# Reading a minibinder interface on MOB kinase activator 2a

The target is MOB kinase activator 2a from Neopterygii, and the binder is a single chain of three helices.

Target sequence: MGGCHSYPSASKVDSKTPKDINNEKLGINNNNQEVQPYLQQQNVCHSIPNMDVLALAKLPPGVDKSEWLASNTVAFFKHINLFSSALSEFCTPSTCPTACGPKNTVYFWNDDQGRKLKCSAPLYFDYAMSYIQELLTDEEVFPTKAGTKFPNGFVFMVQKVFQLLFRTLAHIYWSHYTETLALGLHPHLNTLFLHLTHFCQQHALLDPEDTEPLQDLIAALEQHGGAPRANADLNNSN

Starting design: DDDDDDDDDDIIREALEIMFERFFEPLLPSIKRYVDDDDEDVEELRELFRKLIEDLDDDELFEELLKALKKVFKKIRKKIKR

Modelled complex:
């Protein structure tokens, strides 16, 4: 009788902001140019060179799928944790009193008692990273001992982790992209995000509802692959 | 105790090393825009990256890397903010 109480994952996006994004898109009144900065061509075309994220996401022939999932889940957690740490000084309760993503998305945290908490972004993502850390270090969920099988709910737990990791990057794109650009980190962010989405797509880890807030960005990144053209790169050469 | 298990671990480890090395190597140019290459905190960060690639499972080393990274970007934030 699963007395583990509710998971602290309230990670479903189920509320709308007071703003109506559709009205803004339809009512570009004054100037228009309301394309989000992360979708602008000069930004979306940048990625880390020589990094084939599609190949990196693919299960290598002969490798156990659960081991591949487990190792990559740890790696994505560490990468996103490291990347977000570079931006953590810009994410405060005053700048981000709620954990928001694009398209009127607000993230609520489910605590141990099943209550949905509306947190500041730094608190929400601190809860998320702590929750992920606890899962990754639990030998019952992510066994490291030879001969130990992964539990029946393993893929479900991996899905929960990637849902939270996706939300972390979504918040950075939505709320901290100006700082990302100022630091010159947008090629890293684009590559990390595209790698995460390729990995999730190849292994069925996210539902369309999870990715919807950034589906336009996913499409844009896939069309450009990070670089517009070799010829354009040579012209800017530098 | 089959060598196949060692081969799977090697394949996975190599893929993750590529992921970490190719991701983090370009991070240094972003840092160098704001902090000198011989800065003590940047040197510490560089050494921790190098050590982490050799032992990706070292959680204590990873926590040290997080602290070092935050320290470096805190410096950068102050320079941008001024």
């Amino acid at each position: 009788m699963g007395g583990c109480h509710s998971y602290p994952s309230a990670s479903k996006v189920d509320s709308k902001t007071p703003k109506d994004i559709n009205n803004e898109k339809l009512g570009i009144n004054n100037n228009n140019q309301e394309v989000q900065p992360y979708l602008q061509q000069q930004n979306v075309c940048h990625s880390i060179p020589n990094m084939d994220v599609l190949a990196l996401a693919k299960l290598p022939p002969g490798v156990d799928k659960s081991e591949w999932l487990a190792s990559n889940t740890v790696a994505f957690f560490k990468h996103i944790n490291l990347f977000s740490s570079a931006l953590s000084e810009f994410c405060t309760p005053s700048t981000c009193p709620t954990a928001c993503g694009p398209k009127n998305t607000v993230y609520f945290w489910n605590d141990d008692q099943g209550r949905k908490l509306k947190c500041s972004a730094p608190l929400y993502f601190d809860y998320a990273m702590s929750y992920i850390q606890e899962l990754l270090t639990d030998e019952e969920v992510f066994p490291t001992k030879a001969g130990t099988k992964f539990p029946n709910g393993f893929v479900f737990m991996v899905q929960k982790v990637f849902q939270l990791l996706f939300r972390t990057l979504a918040h950075i794109y939505w709320s901290h992209y100006t700082e990302t650009l100022a630091l010159g980190l947008h090629p890293h962010l684009n590559t990390l995000f595209l790698h995460l989405t390729h990995f999730c797509q190849q292994h069925a880890l996210l539902d369309p509802e999870d990715t919807e807030p950034l589906q336009d960005l996913i499409a844009a990144l896939e069309q450009h692959g990070g670089a517009p053209r070799a010829n354009a790169d040579l012209n800017n050469s530098n | 105790d089959d060598d196949d298990d060692d081969d799977d671990d090697d394949i996975i480890r190599e893929a993750l090393e590529i992921m970490f090395e190719r991701f983090f190597e370009p991070l240094l140019p972003s840092i160098k825009r704001y902090v000198d290459d011989d800065d003590e905190d940047v040197e510490e960060l560089r050494e921790l990256f190098r050590k982490l690639i050799e032992d990706l499972d070292d959680d204590e080393l990873f926590e040290e890397l997080l602290k070092a990274l935050k320290k470096v970007f805190k410096k950068i934030r102050k320079k941008i903010k001024r």

All structures and outcomes here are computed; no experiment has tested whether any of these designs binds.

## Helix 1 beside H188, and position 62 beside K78

Trial 1 makes L27->I/Y34->L, both on the binder's helix 1. The pair is predicted to be damaging, so the working design stays as it was. I27 keeps its backbone hydrogen bond to the target's H188 and also packs against that residue. L34 still packs on the target's L183 but loses the hydrogen bond that Y34's side chain makes to the backbone of A182. That lost bond may be the cost, since leucine has no polar group to replace it, but the two mutations are not separated.

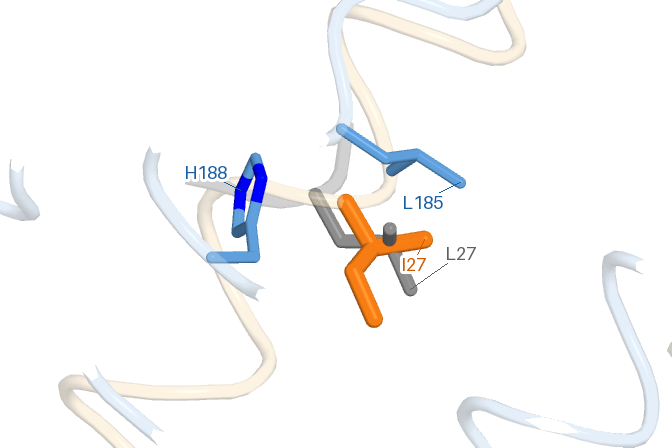
L27->I with the target's L185 and H188; the old side chain is gray, the new one orange and the target blue. Throughout, dashed lines are the polar contacts of just the one model drawn; the text counts only contacts that most of the models share.

Trial 2 makes R33->Y on helix 1 and F62->E on helix 3. The double mutant is a far poorer predicted binder and is not kept. In the working design, R33 only grazes the target around A182 to G184, while F62 packs on K78, N81 and L82. The model cannot place the mutant with confidence, so its new contacts cannot be read. Glutamate could in principle attract K78, but it brings a charge to a spot where F62 also leans on greasy L82, a plausible reason for the drop.

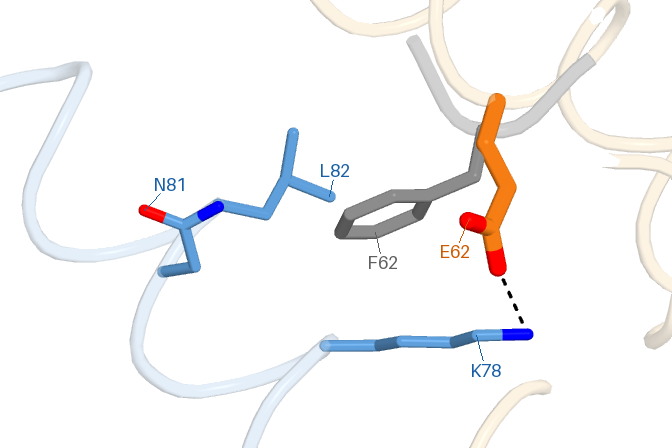
F62->E with the target's K78, N81 and L82.

## Helix 3 along L82, A86 and E89

Trial 3 makes a single mutation, L66->I, on helix 3. It is predicted to be advantageous, and I66 enters the working design. The contacts do not explain why: L66 packs on the target's N81 and L82, whereas I66 makes only light contact with L82 and S85, and Y34 elsewhere loses its packing on L183.

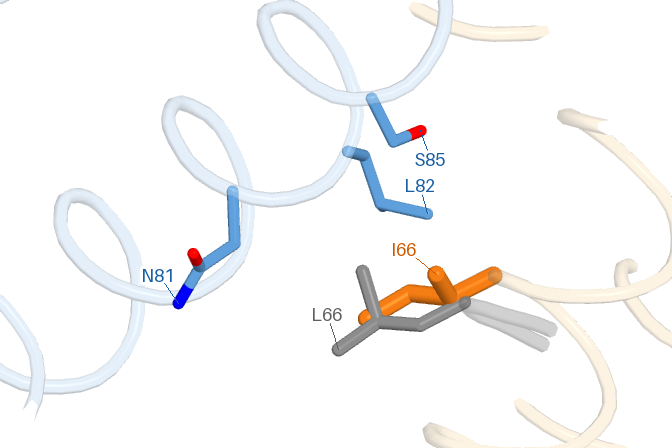
L66->I with the target's N81, L82 and S85.

Trial 4 makes L69->F/F73->L, which moves a ring from one helix 3 position to another. This is a poorer predicted binder, and the working design keeps L69 and F73. F69 holds on to the target's L82 and adds A86. L73 keeps A86 but gives up L183 and L185, perhaps because leucine is smaller than phenylalanine. On helix 1, F23 also shifts, trading F83 for I48, M51 and T191.

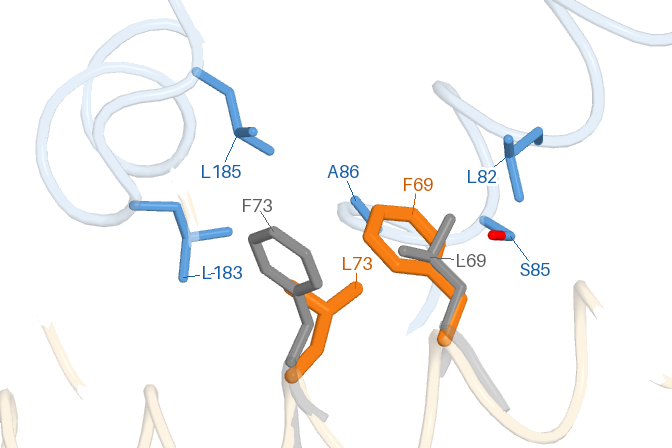
L69->F and F73->L with the target's L82, S85, A86, L183 and L185.

Trial 5 makes L56->R, in the loop before helix 3, and F62->I. Together they are predicted to be damaging, and neither is carried forward. R56 keeps the hydrogen bond to the target's K78, as it can, because the binder's backbone makes it. I62 still packs on K78 but no longer on N81 or L82. Isoleucine has no aromatic ring to lay against K78, which may matter, though the arginine could also contribute.

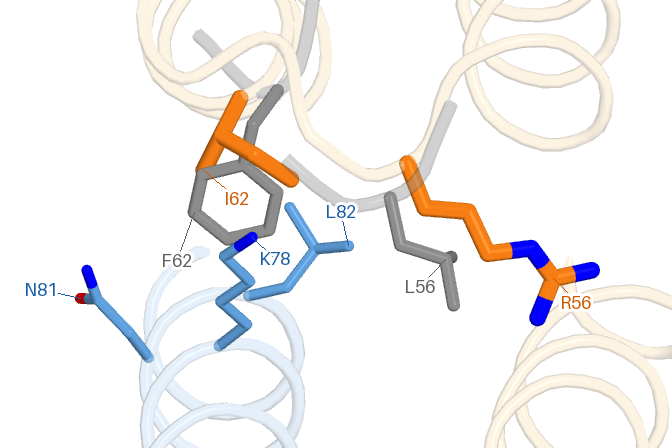
L56->R and F62->I with the target's K78, N81 and L82.

Trial 6 makes L27->R on helix 1 and R77->Q near the end of helix 3. The pair is predicted to be severely damaging, and the working design is unchanged. Before the change, L27 packs on the target's H188, and R77 packs on E89 and F90 while forming a salt bridge with E89. The mutant has no reliably modelled pose. Glutamine is neutral, so it cannot replace that salt bridge, but R27 may be equally to blame.

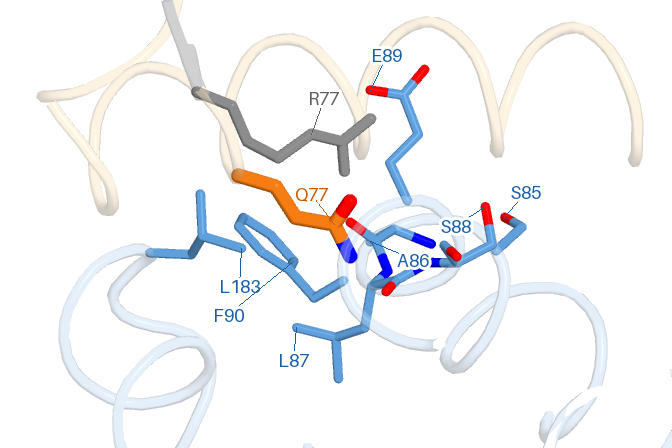
R77->Q, laid onto the earlier design's pose, with the target's S85 to F90 and L183.

## Helix 1 from H79 to M51

Trial 7 makes F20->H/P26->T on helix 1. The pair is predicted to be tolerated, with no clear change, so the working design keeps F20 and P26. F20 packs on the target's A75, K78 and H79; H20 touches only H79 but also forms a hydrogen bond with it. T26 still packs on I48 and H188, without the backbone hydrogen bond that P26 makes to H188. The new polar contact may roughly offset the lost packing.

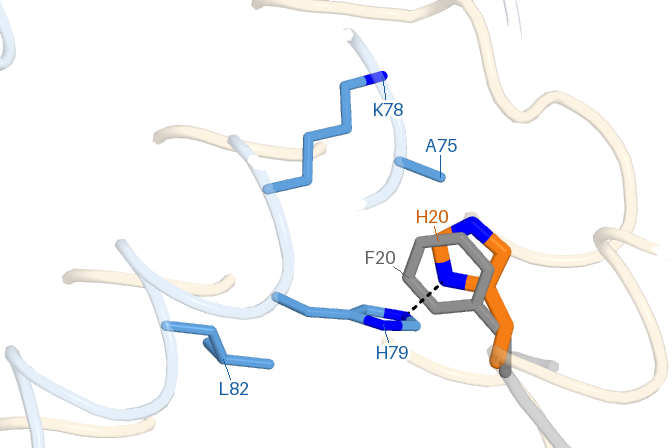
F20->H with the target's A75, K78, H79 and L82.

Trial 8 makes R22->F on helix 1 and I80->M near the end of helix 3. The result is a better predicted binder, and both mutations are carried forward. R22 packs on the target's M51, while F22 reaches both I48 and M51. M80 keeps L183 and adds F90. Replacing a charged side chain with a greasy one suits the hydrophobic I48 and M51, which may explain part of the gain, but M80 arrives at the same time and the credit cannot be divided.

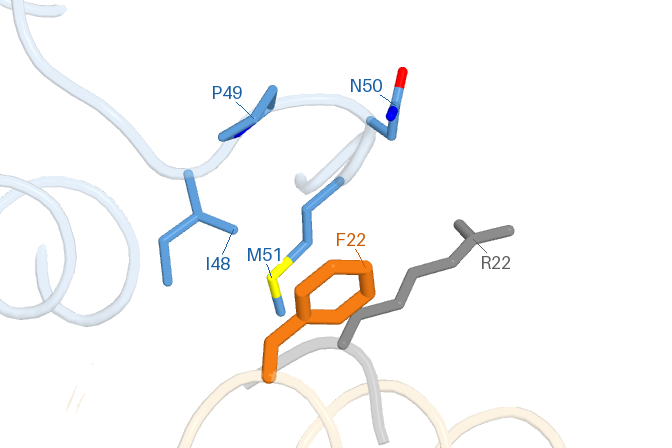
R22->F with the target's I48, P49, N50 and M51.

## Position 62 beside K78, and position 27 beside L185

Trial 9 makes F62->Y/I66->P on helix 3. This is a far better predicted binder, and both changes join the working design. The local contacts do not account for it: Y62 packs only on the target's K78, having lost N81 and L82, and P66 keeps L82 and S85 but loses N81. Proline usually strains the middle of a helix, which makes the result more surprising still. The whole pose shifts, bringing D8 onto W68, I12 onto N72 and A15 onto L56, while L16 and M19 leave A75 and F22 leaves M51.

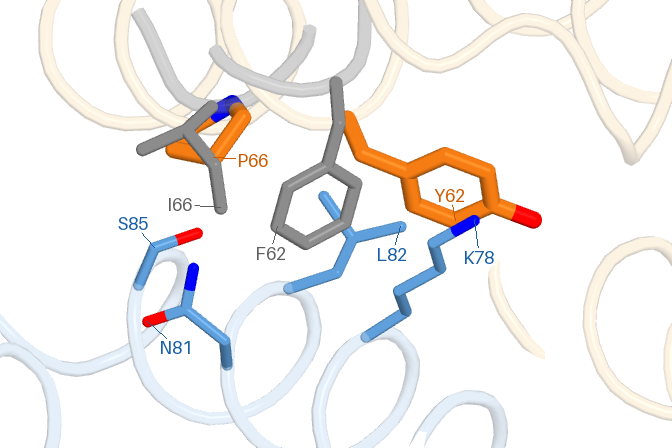
F62->Y and I66->P with the target's K78, N81, L82 and S85.

Trial 10 makes D1->M, at the loose front end of the binder, and L27->Y. The pair is predicted to be severely damaging and is dropped. Neither D1 nor M1 has a steady contact with the target, so suspicion falls on position 27, though no variant isolates it. L27 packs on the target's L183 and L185; Y27 packs on L185 and H188, and its extra bulk may force an adjustment. The pose does shift, and D8 loses W68 while I12 leaves S71 and N72.

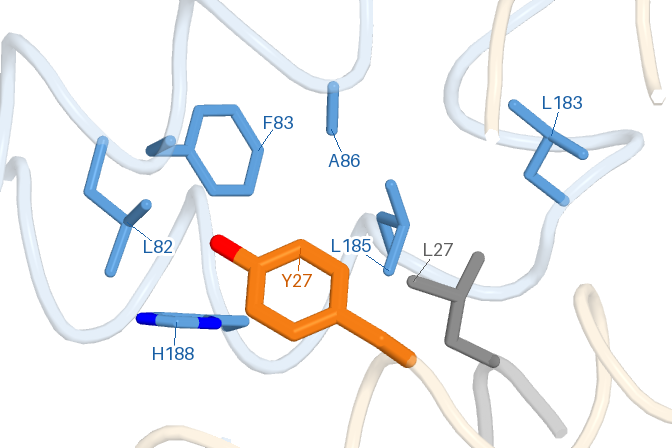
L27->Y with the target's L82, F83, A86, L183, L185 and H188.

Trial 11 makes Y62->V/R77->K on helix 3. It is a far poorer predicted binder, and Y62 and R77 stay. V62 still packs on the target's K78, but without an aromatic ring, a likely weakness. K77 keeps its hydrogen bond to the backbone of E89 and its packing on F90, though the salt bridge with E89 is gone. The pose shifts again, and the contacts of D8 with W68, I12 with N72 and A15 with L56 disappear.

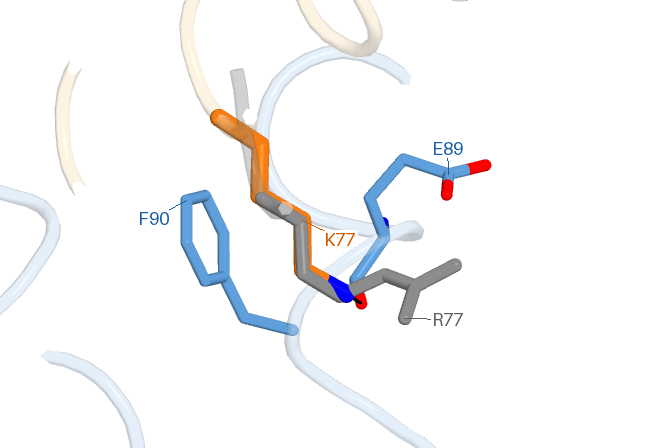
R77->K with the target's E89 and F90.

## Helix 3 beside A86, and helix 1 beside H79 and H188

Trial 12 makes P26->A on helix 1 and F73->M on helix 3. Together they are predicted to be advantageous, and both are carried forward. Position 26 only skims the target near L183 and G184 before and after. M73 keeps A86 and L183 but gives up E89 and F90, so its own contacts do not explain the gain. Methionine is greasy and flexible, which may let neighbors settle: F22 gains P187, F49 gains L82 and L69 gains S85.

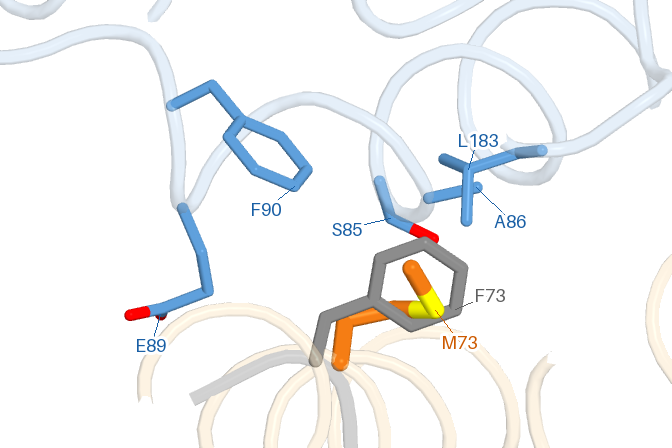
F73->M with the target's S85, A86, E89, F90 and L183.

Trial 13 makes L16->H/M19->Q on helix 1. The pair is a poorer predicted binder, and the working design is unchanged. H16 actually gains contacts, packing on the target's A75 as well as H79 and hydrogen bonding to H79. Q19 matches M19 contact for contact, including the backbone hydrogen bond to H188. The contacts therefore do not explain the loss; the price of burying more polar side chains is one possibility.

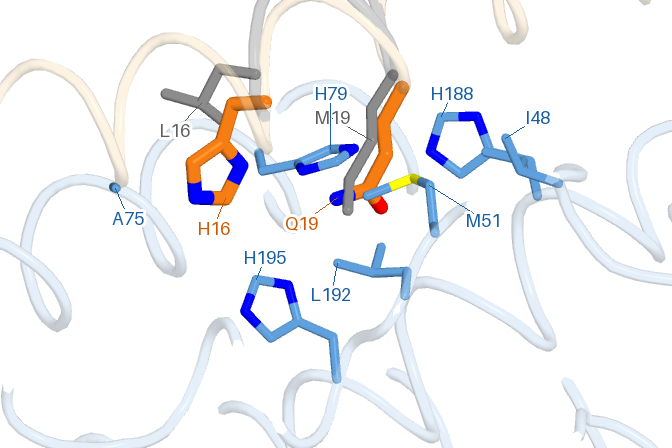
L16->H and M19->Q with the target's I48, M51, A75, H79, H188, L192 and H195.

Trial 14 makes F23->Y alone, on helix 1. This one mutation is predicted to be severely damaging, so F23 stays. F23 sits among the target's L82, F83, A86, L185 and H188. Y23 keeps only H188 of these, turning to I48, M51, H79, T191 and L192 and gaining a hydrogen bond to H195. The added hydroxyl is probably unwelcome in the greasy pocket that F23 fills. The pose shifts too, and D8 and I12 lose their packing on W68, S71 and N72.

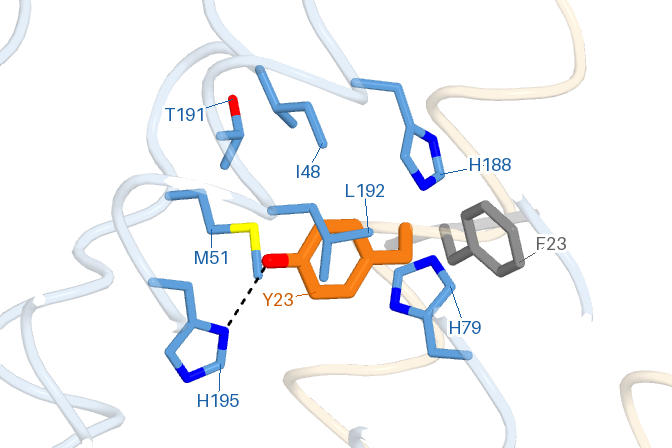
F23->Y, the old binder laid onto the new pose, with the target's I48, M51, H79, H188, T191, L192 and H195.

Trial 15 makes D8->P, near the start of helix 1, along with F23->Y. Again the outcome is a far poorer predicted binder, and nothing is kept. Y23 moves much as it does alone, leaving L82, F83, A86 and L185 and hydrogen bonding to the target's H195. P8 keeps V63 but loses W68, a contact that D8 also loses in trial 14. The tyrosine is thus enough to account for the damage, and any effect of P8 stays hidden.

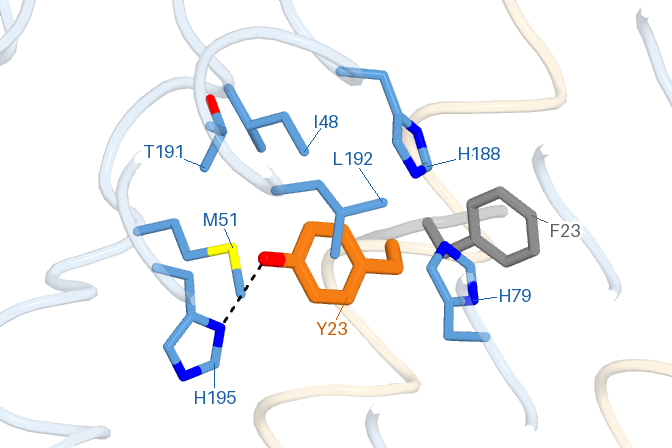
F23->Y in the company of D8->P, the old binder laid onto the new pose, with the target's I48, M51, H79, H188, T191, L192 and H195.

Trial 16 makes M19->Q/R77->K, one mutation on each of the two main helices. The pair is predicted to be tolerated, and the working design keeps M19 and R77. Every listed contact survives at both positions: Q19 stays on the target's I48, M51 and H79, and K77 stays on E89 and F90. Lysine keeps arginine's positive charge, which may be what matters beside E89. The result also casts suspicion on H16 in trial 13 and on V62 in trial 11.

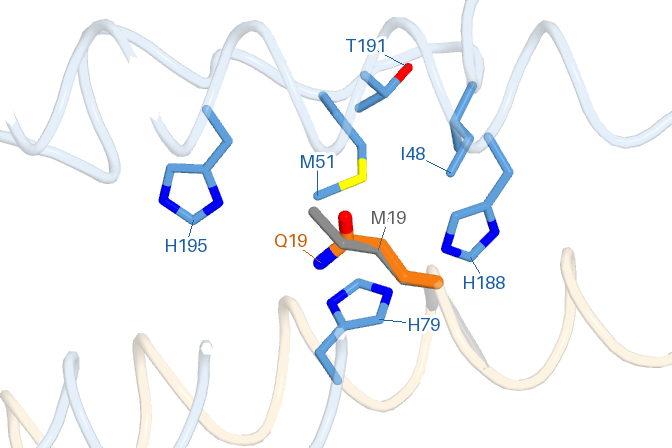
M19->Q with the target's I48, M51, H79, H188, T191 and H195.

## The far end, around L183 and F90

Trial 17 makes S30->I on helix 1 and M80->F on helix 3. The pair is predicted to be severely damaging, and neither is kept. S30 barely meets the target's A182 and L183, and M80 packs on F90. The mutant complex has no trustworthy pose, so the contacts offer no explanation; added bulk at both positions is a possible cause.

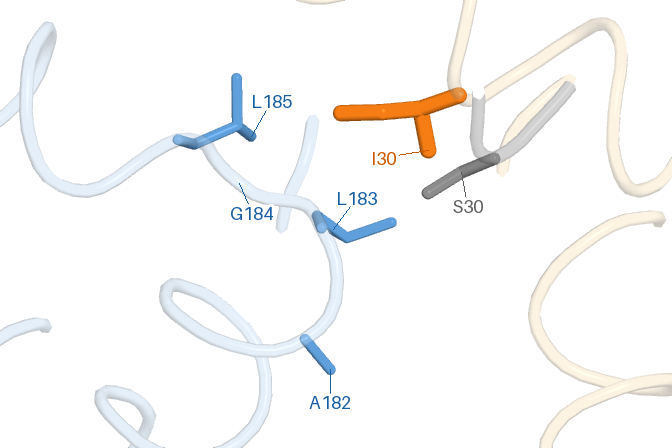
S30->I with the target's A182, L183, G184 and L185.

The best design is therefore the one from trial 12, carrying R22->F/P26->A/F62->Y/L66->P/F73->M/I80->M. It is a far better predicted binder than the start.

Final design: DDDDDDDDDDIIREALEIMFEFFFEALLPSIKRYVDDDDEDVEELRELFRKLIEDLDDDELYEELPKALKKVMKKIRKKMKR

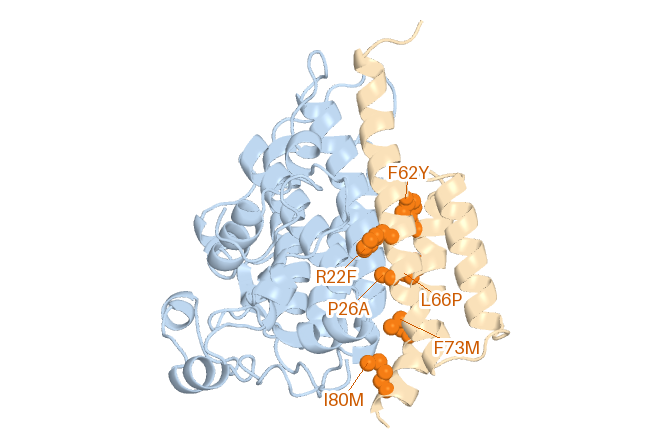
The whole final complex, with the target pale blue, the binder pale orange and the side chains that differ from the start as orange spheres.

## What this target wants from a binder

The predictions favor two helices that lay a mostly greasy face on the target. On helix 1, position 23 is the clearest case: it wants phenylalanine among L82, F83, A86 and L185, and tyrosine is to be avoided. Position 22 appears to suit phenylalanine near I48 and P187. Leucine is the safest choice at 27, where isoleucine, arginine and tyrosine all appear in losing pairs, and at 16, where histidine is suspect. Position 19 accepts methionine or glutamine.

On helix 3, position 62 favors an aromatic side chain against K78, with tyrosine in the best design; glutamate, isoleucine and valine all come with losses. Position 73 seems to prefer methionine to leucine, and 80 methionine to phenylalanine, though each was tested only with a partner. Position 77 should stay positive beside E89, as arginine or lysine. Position 66 takes isoleucine well and proline in company with Y62, for reasons the contacts do not reveal; that proline is not a general rule for helices.